Editing an antibody against a Streptomyces helix-turn-helix regulator

The target is a helix-turn-helix transcriptional regulator from Streptomyces: MRNLRVRLPQQDDADPEREMSYDIAQQVFEERTALGLTQGELAERSGTKQPAISGIESAKKLPTLGLLLRIAAALDRRLVIRFEKIKDSE

The starting binder is an antibody Fv: VH: EVQLQESGPSLVKPSQTLSLTCSVTGVSIEYRPLNWIRKFPGNKFEYMGYIVFGDKTKYNPSLKSRISFTRDTSKNQFYLKLNSVTTEDTATYYCAIGLYIIWGAGTTVTVSS VL: DVVMTQSPVSLPVSLGDQASISCRSSQSVVNSEGFTVLHWFLQKPGQSPKLLIYKASDRYSGVPDRFSGSGSGTDFTFKISRVEAEDLGVYFCFQFVQFPYTFGGGTKLEIK

Predicted starting complex, target first:
């Protein structure tokens, strides 16, 4: 289980939306390639177009939750989202 | 815990339309690829096609315009219609979800006068 | 359509024997991103097909390590290192590269 790290107030780090985009991109790429699917095949199975998959995997924009649910289902995966407490780093 | 069950007639006359239902429990069909596959006598499988989110379909060209898939997410069911059947359509019909890892038990359909 | 040819059609074995099944495709089953998408299924009598091997050599979750797959391009082999009674049935190769996706004609693994 992975914790989403809440980004500290904007200092010199990447914005949280960009961090999520990279994490989603990496997971979609890894799951798709593990199954041997092309981006076009994943798009067809997800009821979308290949540019939508390419855009996600290049981390250019966050997909909608609805699109992520379709991609997860096409990969035979369950999408899980959790809100976790901010842990005291002490 | 995910189960698929095909249902429909076991005997259909030539020139009629074969209609089959796949009933799914344990998972929602709404976002999942939904497949139909058939096995002819002699262990010959044929992938018939799929229906996905948005009711988008892709059909095996060998079935031309004879085949159509639909789904009803409120009933968690998806359907096959095959028009103008002949004895060559005699087969065991399977439904499957996702990437072919969960299949129904199959239903045998005989086309005969 | 990509034609998938399996041999042998029937493979009689004794329990504990090694078994080997061949699958040849009429054209490459490597997709546009370089993945070899050749799967192996087992169908036991009265049961639905079960995925054993995907991408030519990867075992599906829960599949015993006595099952293995190998090959590339158009020539593929499926092996069982020590046949058990539960392994009997019909084995099918399947290509998931060019639509319509196609199956081999099956190989029946049976007791001598």
């Amino acid at each position: 289980m992975r914790n989403l790290r809440v980004r500290l107030p904007q200092q010199d780090d990447a914005d949280p939306e960009r961090e999520m985009s990279y994490d989603i991109a990496q997971q979609v790429f890894e799951e798709r390639t593990a199954l041997g699917l092309t981006q076009g095949e994943l798009a067809e199975r997800s009821g979308t177009k290949q540019p939508a998959i390419s855009g996600i995997e290049s981390a250019k924009k966050l997909p909608t939750l609805g699109l992520l649910l379709r991609i997860a289902a096409a990969l035979d995966r369950r999408l899980v989202i959790r809100f976790e407490k901010i842990k005291d780093s002490e | 815990e995910v189960q698929l069950q095909e249902s429909g007639p076991s005997l259909v006359k030539p020139s009629q339309t074969l209609s089959l239902t796949c009933s799914v429990t344990g998972v929602s069909i709404e976002y999942r690829p939904l497949n139909w596959i058939r096995k002819f006598p002699g262990n010959k499988f044929e992938y018939m096609g799929y229906i996905v989110f948005g009711d988008k379909t892709k059909y095996n060209p060998s079935l031309k315009s004879r085949i159509s898939f639909t789904r009803d997410t409120s009933k968690n069911q998806f359907y096959l219609k095959l028009n103008s059947v002949t004895t060559e359509d005699t087969a065991t019909y399977y439904c499957a979800i996702g990437l072919y890892i969960i299949w129904g038990a199959g239903t045998t359909v005989t086309v005969s006068s | 359509d990509v034609v998938m040819t399996q041999s042998p059609v029937s493979l009689p074995v004794s329990l504990g024997d090694q078994a080997s099944i061949s699958c040849r495709s009429s054209q490459s089953v490597v997709n546009s991103e370089g993945f070899t998408v050749l799967h192996w299924f087992l169908q036991k009598p009265g049961q639905s097909p079960k995925l054993l091997i995907y991408k030519a050599s990867d075992r599906y979750s829960g599949v015993p390590d006595r099952f293995s797959g190998s090959g590339s391009g158009t020539d593929f082999t499926f092996k069982i290192s020590r046949v058990e009674a539960e392994d009997l049935g019909v084995y099918f190769c399947f290509q998931f590269v060019q639509f319509p996706y196609t199956f081999g004609g099956g190989t029946k693994l049976e007791i001598k």

The site includes helical residues from R32 to L35, Q39 to S46 and G66 to L75, along with loop residues G36 to T38, G47, T48 and D76. Target residues have no prefix, while H: and L: mark the antibody's heavy and light chains. Numbering runs sequentially along each chain. Each round edits the parent sequence, the best design so far, and is compared with it. All structures and outcomes here are computed, and none has been checked by experiment.

Round 1 makes L:F35A in CDR-L1, where the phenylalanine lies against T33 and G36. The edit is predicted to diminish binding. Alanine only grazes G36, probably because a methyl group cannot cover the surface that the ring does.

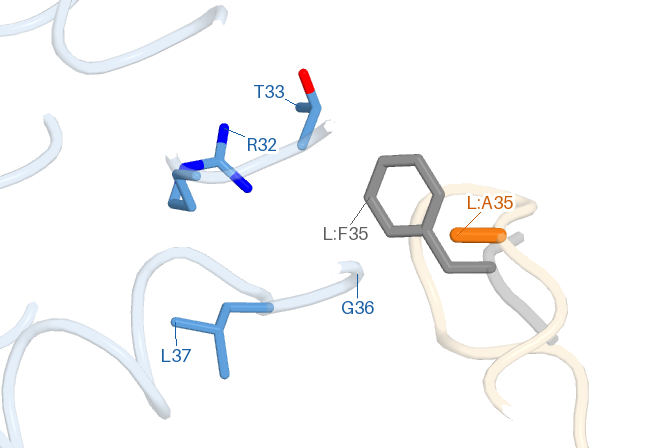
L:F35A is shown near target T33 and G36, with the old side chain gray, the new one orange and target residues blue. Each close-up shows one of several predicted models, with close polar atoms joined by dashes; the text counts only contacts that most of the models share.

Round 2 makes H:L99R in CDR-H3. The leucine touches L35, L37 and D76, and its backbone hydrogen-bonds to D76. The calculation strongly disfavors the edit and finds no reliable pose. A long, positive side chain may be hard to fit between the target's leucines, close to R45.

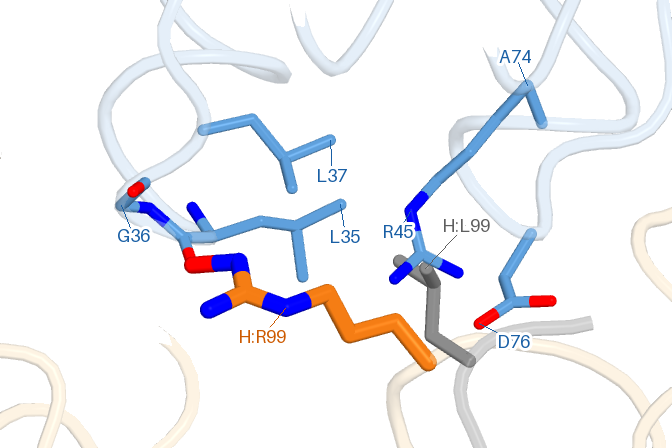
H:L99R is shown with target L35, L37, R45 and D76.

Round 3 combines H:P33S, at a CDR-H1 proline resting on R45 and A74, with L:F35H, at the ring over T33 and G36. The pair is predicted to be very harmful. No dependable complex emerges. Both edits make a nonpolar contact more polar, and either could be responsible.

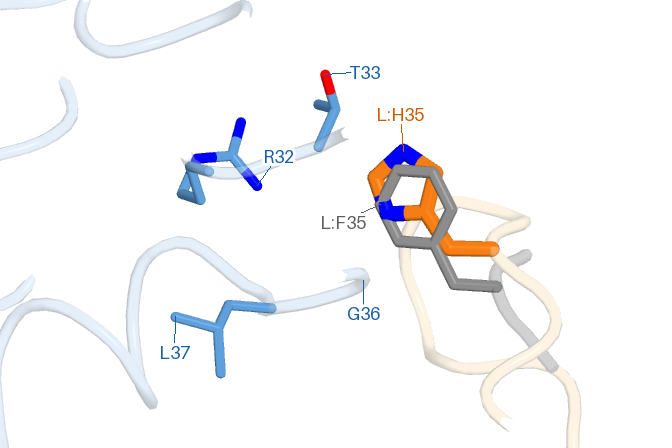
L:F35H is shown with target T33 and G36.

Round 4 pairs H:G98T, at a CDR-H3 glycine that brushes D76, with L:F35W, again over T33 and G36. Predicted binding falls sharply, and the pose becomes uncertain. Both replacements are larger, so crowding is a plausible cause.

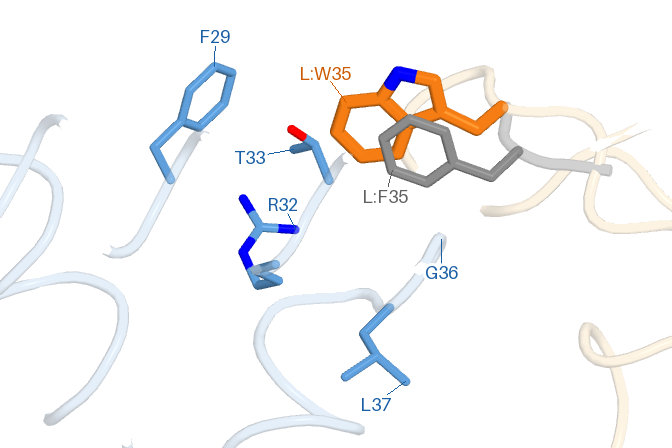
L:F35W is shown with target R32, T33 and G36.

Round 5 makes H:F53V and H:Y100F. The CDR-H2 phenylalanine leans on R70, and the CDR-H3 tyrosine hydrogen-bonds to R45. The calculation disfavors the pair. Valine touches S46 and R70, but H:F100, lacking the hydroxyl, has no lasting target contact. The H:K56 hydrogen bond to the G47 backbone and the H:K58 salt bridge with E44 also disappear. These polar losses may explain the result.

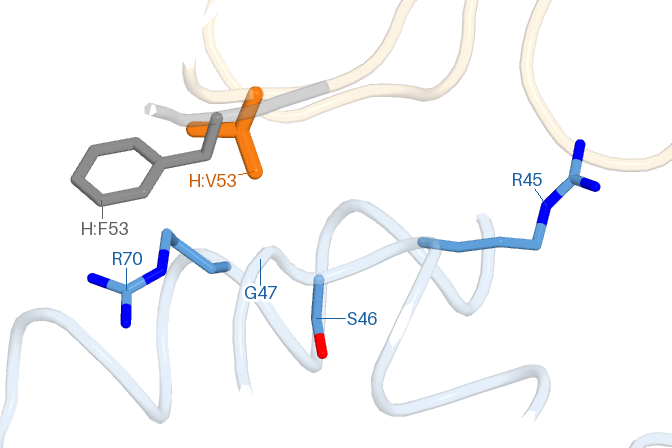
H:F53V is shown with target S46 and R70.

Round 6 makes H:V52D in CDR-H2, where valine sits against R45. This is predicted to diminish binding greatly, leaving no credible pose. Although aspartate could pair with arginine, it also gives up nonpolar packing and brings negative charge near E44, which may cost more.

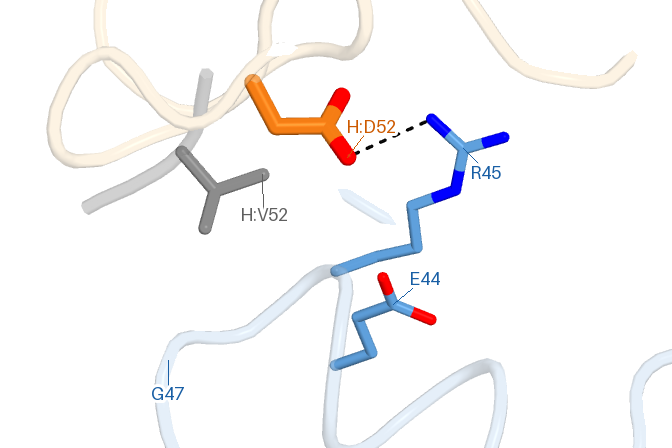
H:V52D is shown with target E44 and R45.

Round 7 combines H:Y31W and L:N31Y. The CDR-H1 tyrosine covers L69 and R70, while the CDR-L1 asparagine touches T38 and hydrogen-bonds to the G36 backbone. The pair is strongly disfavored, and the calculation cannot place the antibody with confidence. Added bulk at either position, or loss of the asparagine's bond, could be the cause.

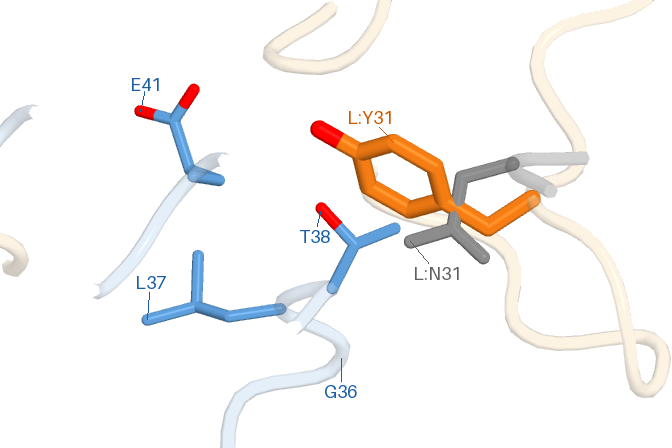
L:N31Y is shown with target G36 and T38.

Round 8 makes H:R32F in CDR-H1, where the arginine contacts A73. The edit is predicted to boost binding and enters the parent sequence. Phenylalanine keeps the A73 contact, and the surroundings of R45 change: it gains hydrogen bonds from H:N35 and the H:G98 backbone, gains packing from H:L99, and loses its bond to L:Y101. A neutral ring probably suits alanine better, and removing a positive charge may ease the approach to this arginine-rich surface.

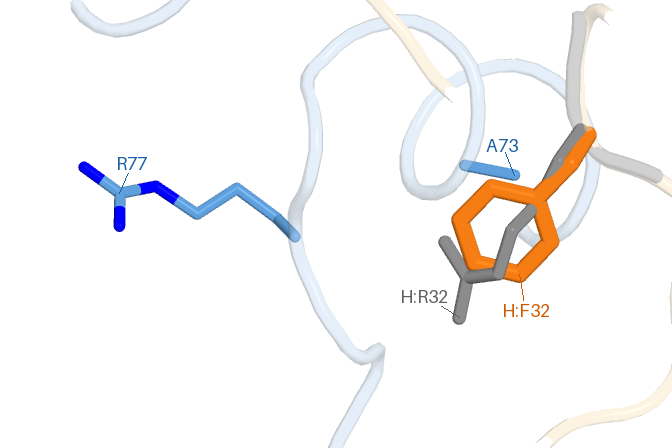
H:R32F is shown with target A73 and R77.

Round 9 makes H:Y50R, at a CDR-H2 tyrosine hydrogen-bonded to E44, and L:N31K, at the asparagine that meets G36 and T38. Together they are predicted to be very harmful. No trustworthy pose remains. Both add long, positive side chains, which the nearby target arginines may repel.

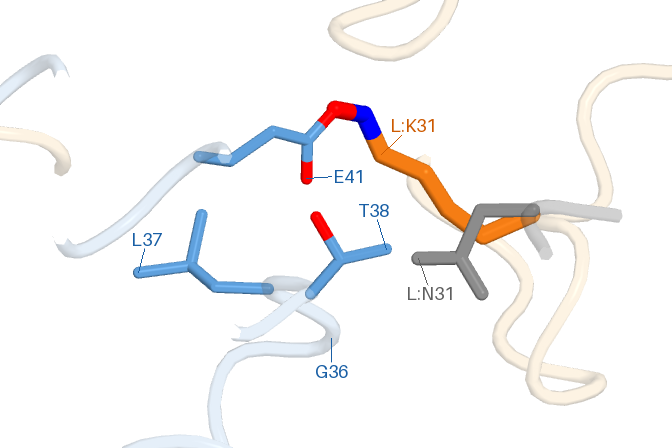
L:N31K is shown with target G36, T38 and E41.

Round 10 pairs H:P33L, at the proline against R45 and A74, with L:S32R, at a CDR-L1 serine that just reaches T38. The calculation heavily disfavors them and settles on no convincing complex. Both replacements of this proline have now accompanied a lost pose, suggesting that its compact ring matters, though neither was made alone.

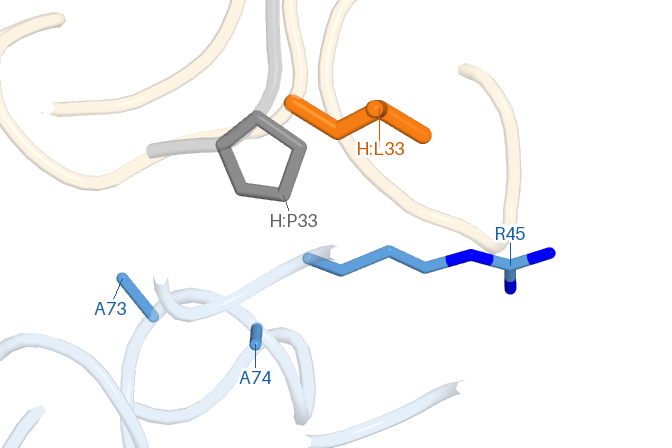
H:P33L is shown with target R45, A73 and A74.

Round 11 revisits H:V52D, beside R45, together with H:L99M. The leucine now touches L35, L37, R45 and D76, with its backbone bonded to D76. The combination is predicted to diminish binding. This time a pose holds, and the aspartate forms a salt bridge with R45. Methionine keeps most of the leucine's contacts but no longer packs against D76. H:G26 and H:V27 reach R78, and H:F32's fellow loop residue H:P33 loses R45 while H:Y50 gains it. The H:N35 bond to R45 and the H:K56 bond to G47 also go. The salt bridge apparently does not repay the rearrangement.

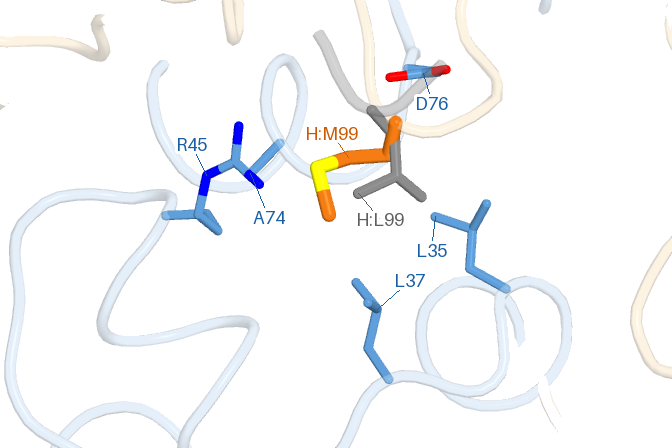
H:L99M is shown with target L35, L37, R45 and D76.

Round 12 makes H:Y31R, at the tyrosine on L69 and R70, and H:G98Y, at the glycine whose backbone now bonds to R45. A large drop in binding is predicted. Arginine keeps both contacts but puts like charge beside R70. The new tyrosine lies against D76, and the backbone bonds from H:98 to R45 and from H:L99 to D76 are lost, suggesting that bulk displaces CDR-H3.

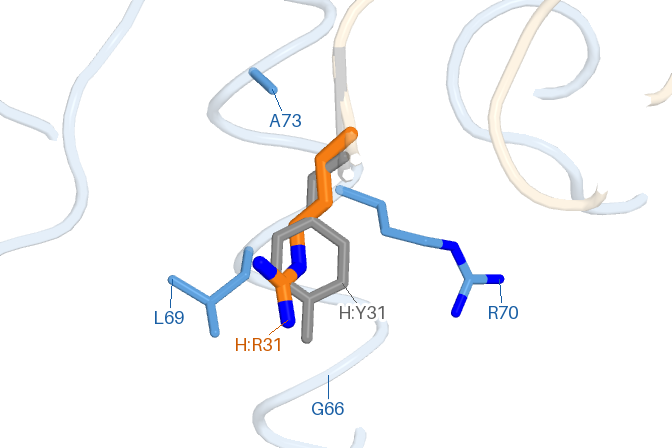
H:Y31R is shown with target L69 and R70.

Round 13 combines H:Y50F, at the tyrosine bonded to E44, with H:L99N, at the leucine among L35, L37, R45 and D76. The calculation favors the pair, and both are carried forward. Phenylalanine packs against E44 without the hydrogen bond. Asparagine gives up the leucine contacts, keeps the backbone bond to D76, and adds hydrogen bonds to R45, D76 and the A74 backbone. A small amide that both donates and accepts bonds seems well matched here, although its share of the gain cannot be separated.

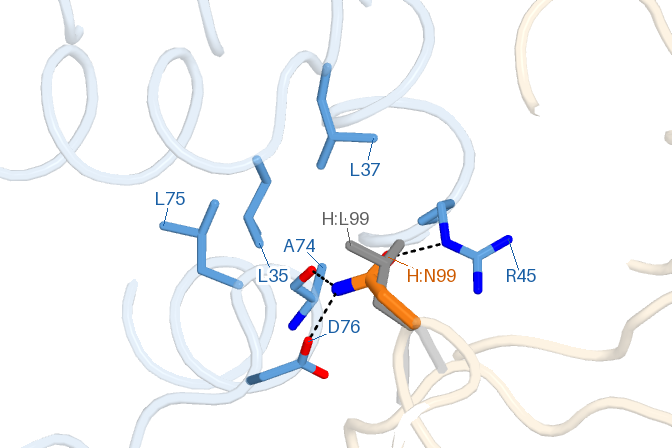
H:L99N is shown with target R45, A74 and D76.

Round 14 makes L:V37S in CDR-L1, where valine touches G36. The edit is predicted to be harmless but brings no clear gain, so the parent sequence stays. Serine scarcely reaches G36, and L:F96 loses its contact with R45. Neither contact appears to contribute much.

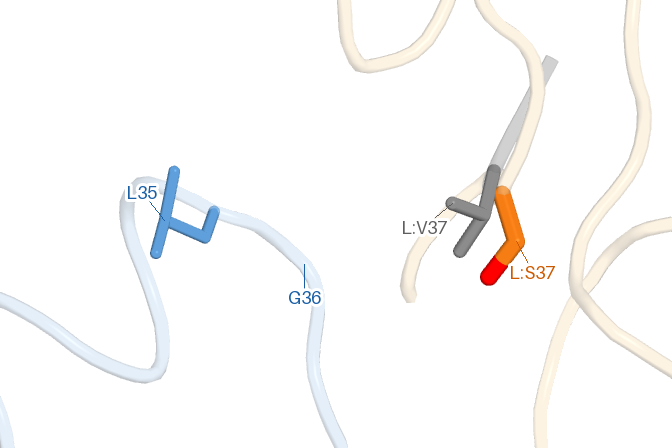
L:V37S is shown with target L35 and G36.

Round 15 makes H:F50Q, at the ring against E44, and L:Y54V, at a framework tyrosine that skims A34. The pair is predicted to be very harmful. Glutamine hydrogen-bonds to R45, and valine still only skims A34. Meanwhile H:N35 loses its bond to R45, and L:K55 its bond to the A34 backbone. Either ring may have been holding its neighbors in position.

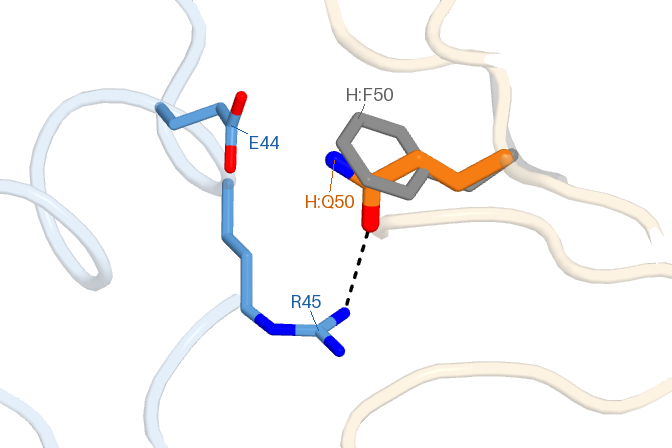
H:F50Q is shown with target E44 and R45.

Round 16 combines H:F53W, at the ring on R70, with L:F96T, at a CDR-L3 phenylalanine touching L37 and R45. The pair is predicted to be helpful, and both edits are kept. Tryptophan remains on R70, where a broader ring may stack better with arginine. Threonine makes only a glancing contact with E41. The contacts do not reveal which edit supplies the gain.

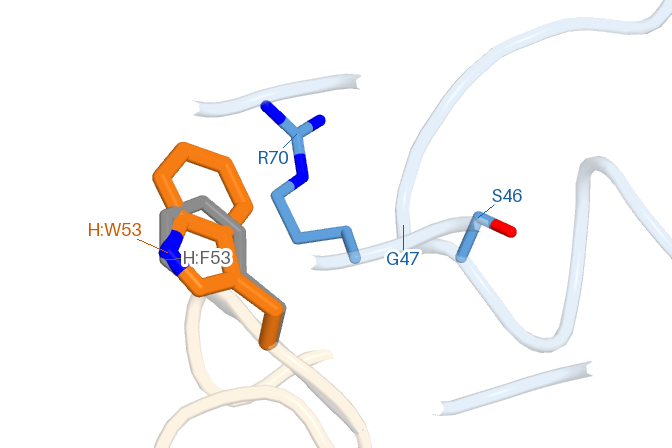
H:F53W is shown with target S46, G47 and R70.

The best design overall carries H:R32F, H:Y50F, H:F53W, H:L99N and L:F96T. The calculation favors it far above the start and is confident in its interface.

Its sequence is: VH: EVQLQESGPSLVKPSQTLSLTCSVTGVSIEYFPLNWIRKFPGNKFEYMGFIVWGDKTKYNPSLKSRISFTRDTSKNQFYLKLNSVTTEDTATYYCAIGNYIIWGAGTTVTVSS VL: DVVMTQSPVSLPVSLGDQASISCRSSQSVVNSEGFTVLHWFLQKPGQSPKLLIYKASDRYSGVPDRFSGSGSGTDFTFKISRVEAEDLGVYFCFQTVQFPYTFGGGTKLEIK

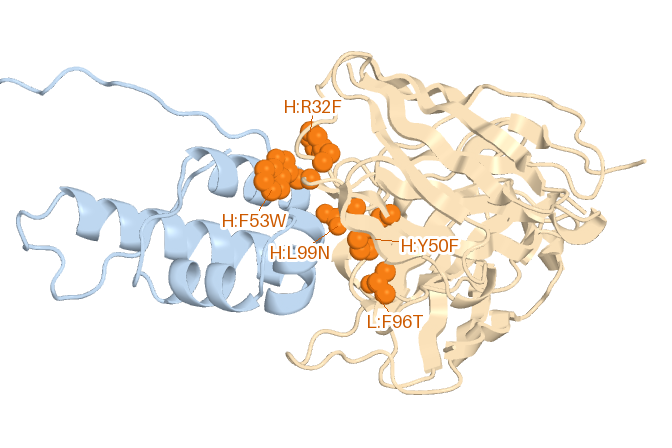
The final complex is shown with the target pale blue, the binder pale orange and side chains that differ from the start as orange spheres.

Against this target, the predictions favor neutral aromatic rings at H:31, H:32 and H:53 along the helix bearing L69, R70 and A73, and another at H:50 against E44. Around R45 they favor compact nonpolar residues, H:P33 and H:V52, and a tyrosine hydroxyl at H:100. In CDR-H3 they favor glycine at H:98 and asparagine at H:99, bonding to D76 and the A74 backbone.

On the light chain, phenylalanine at L:35 covers T33 and G36, while L:N31 and L:K55 bond to the target's backbone and L:37 tolerates serine. The final model also keeps salt bridges from L:E33 to target R32 and from H:K58 to E44. The predictions argue against new positive charges near the target's arginines, aspartate at H:52 and shrinking L:35 to alanine. Extra bulk at H:33, H:98 or L:31 also looks risky, though that evidence comes only from paired edits.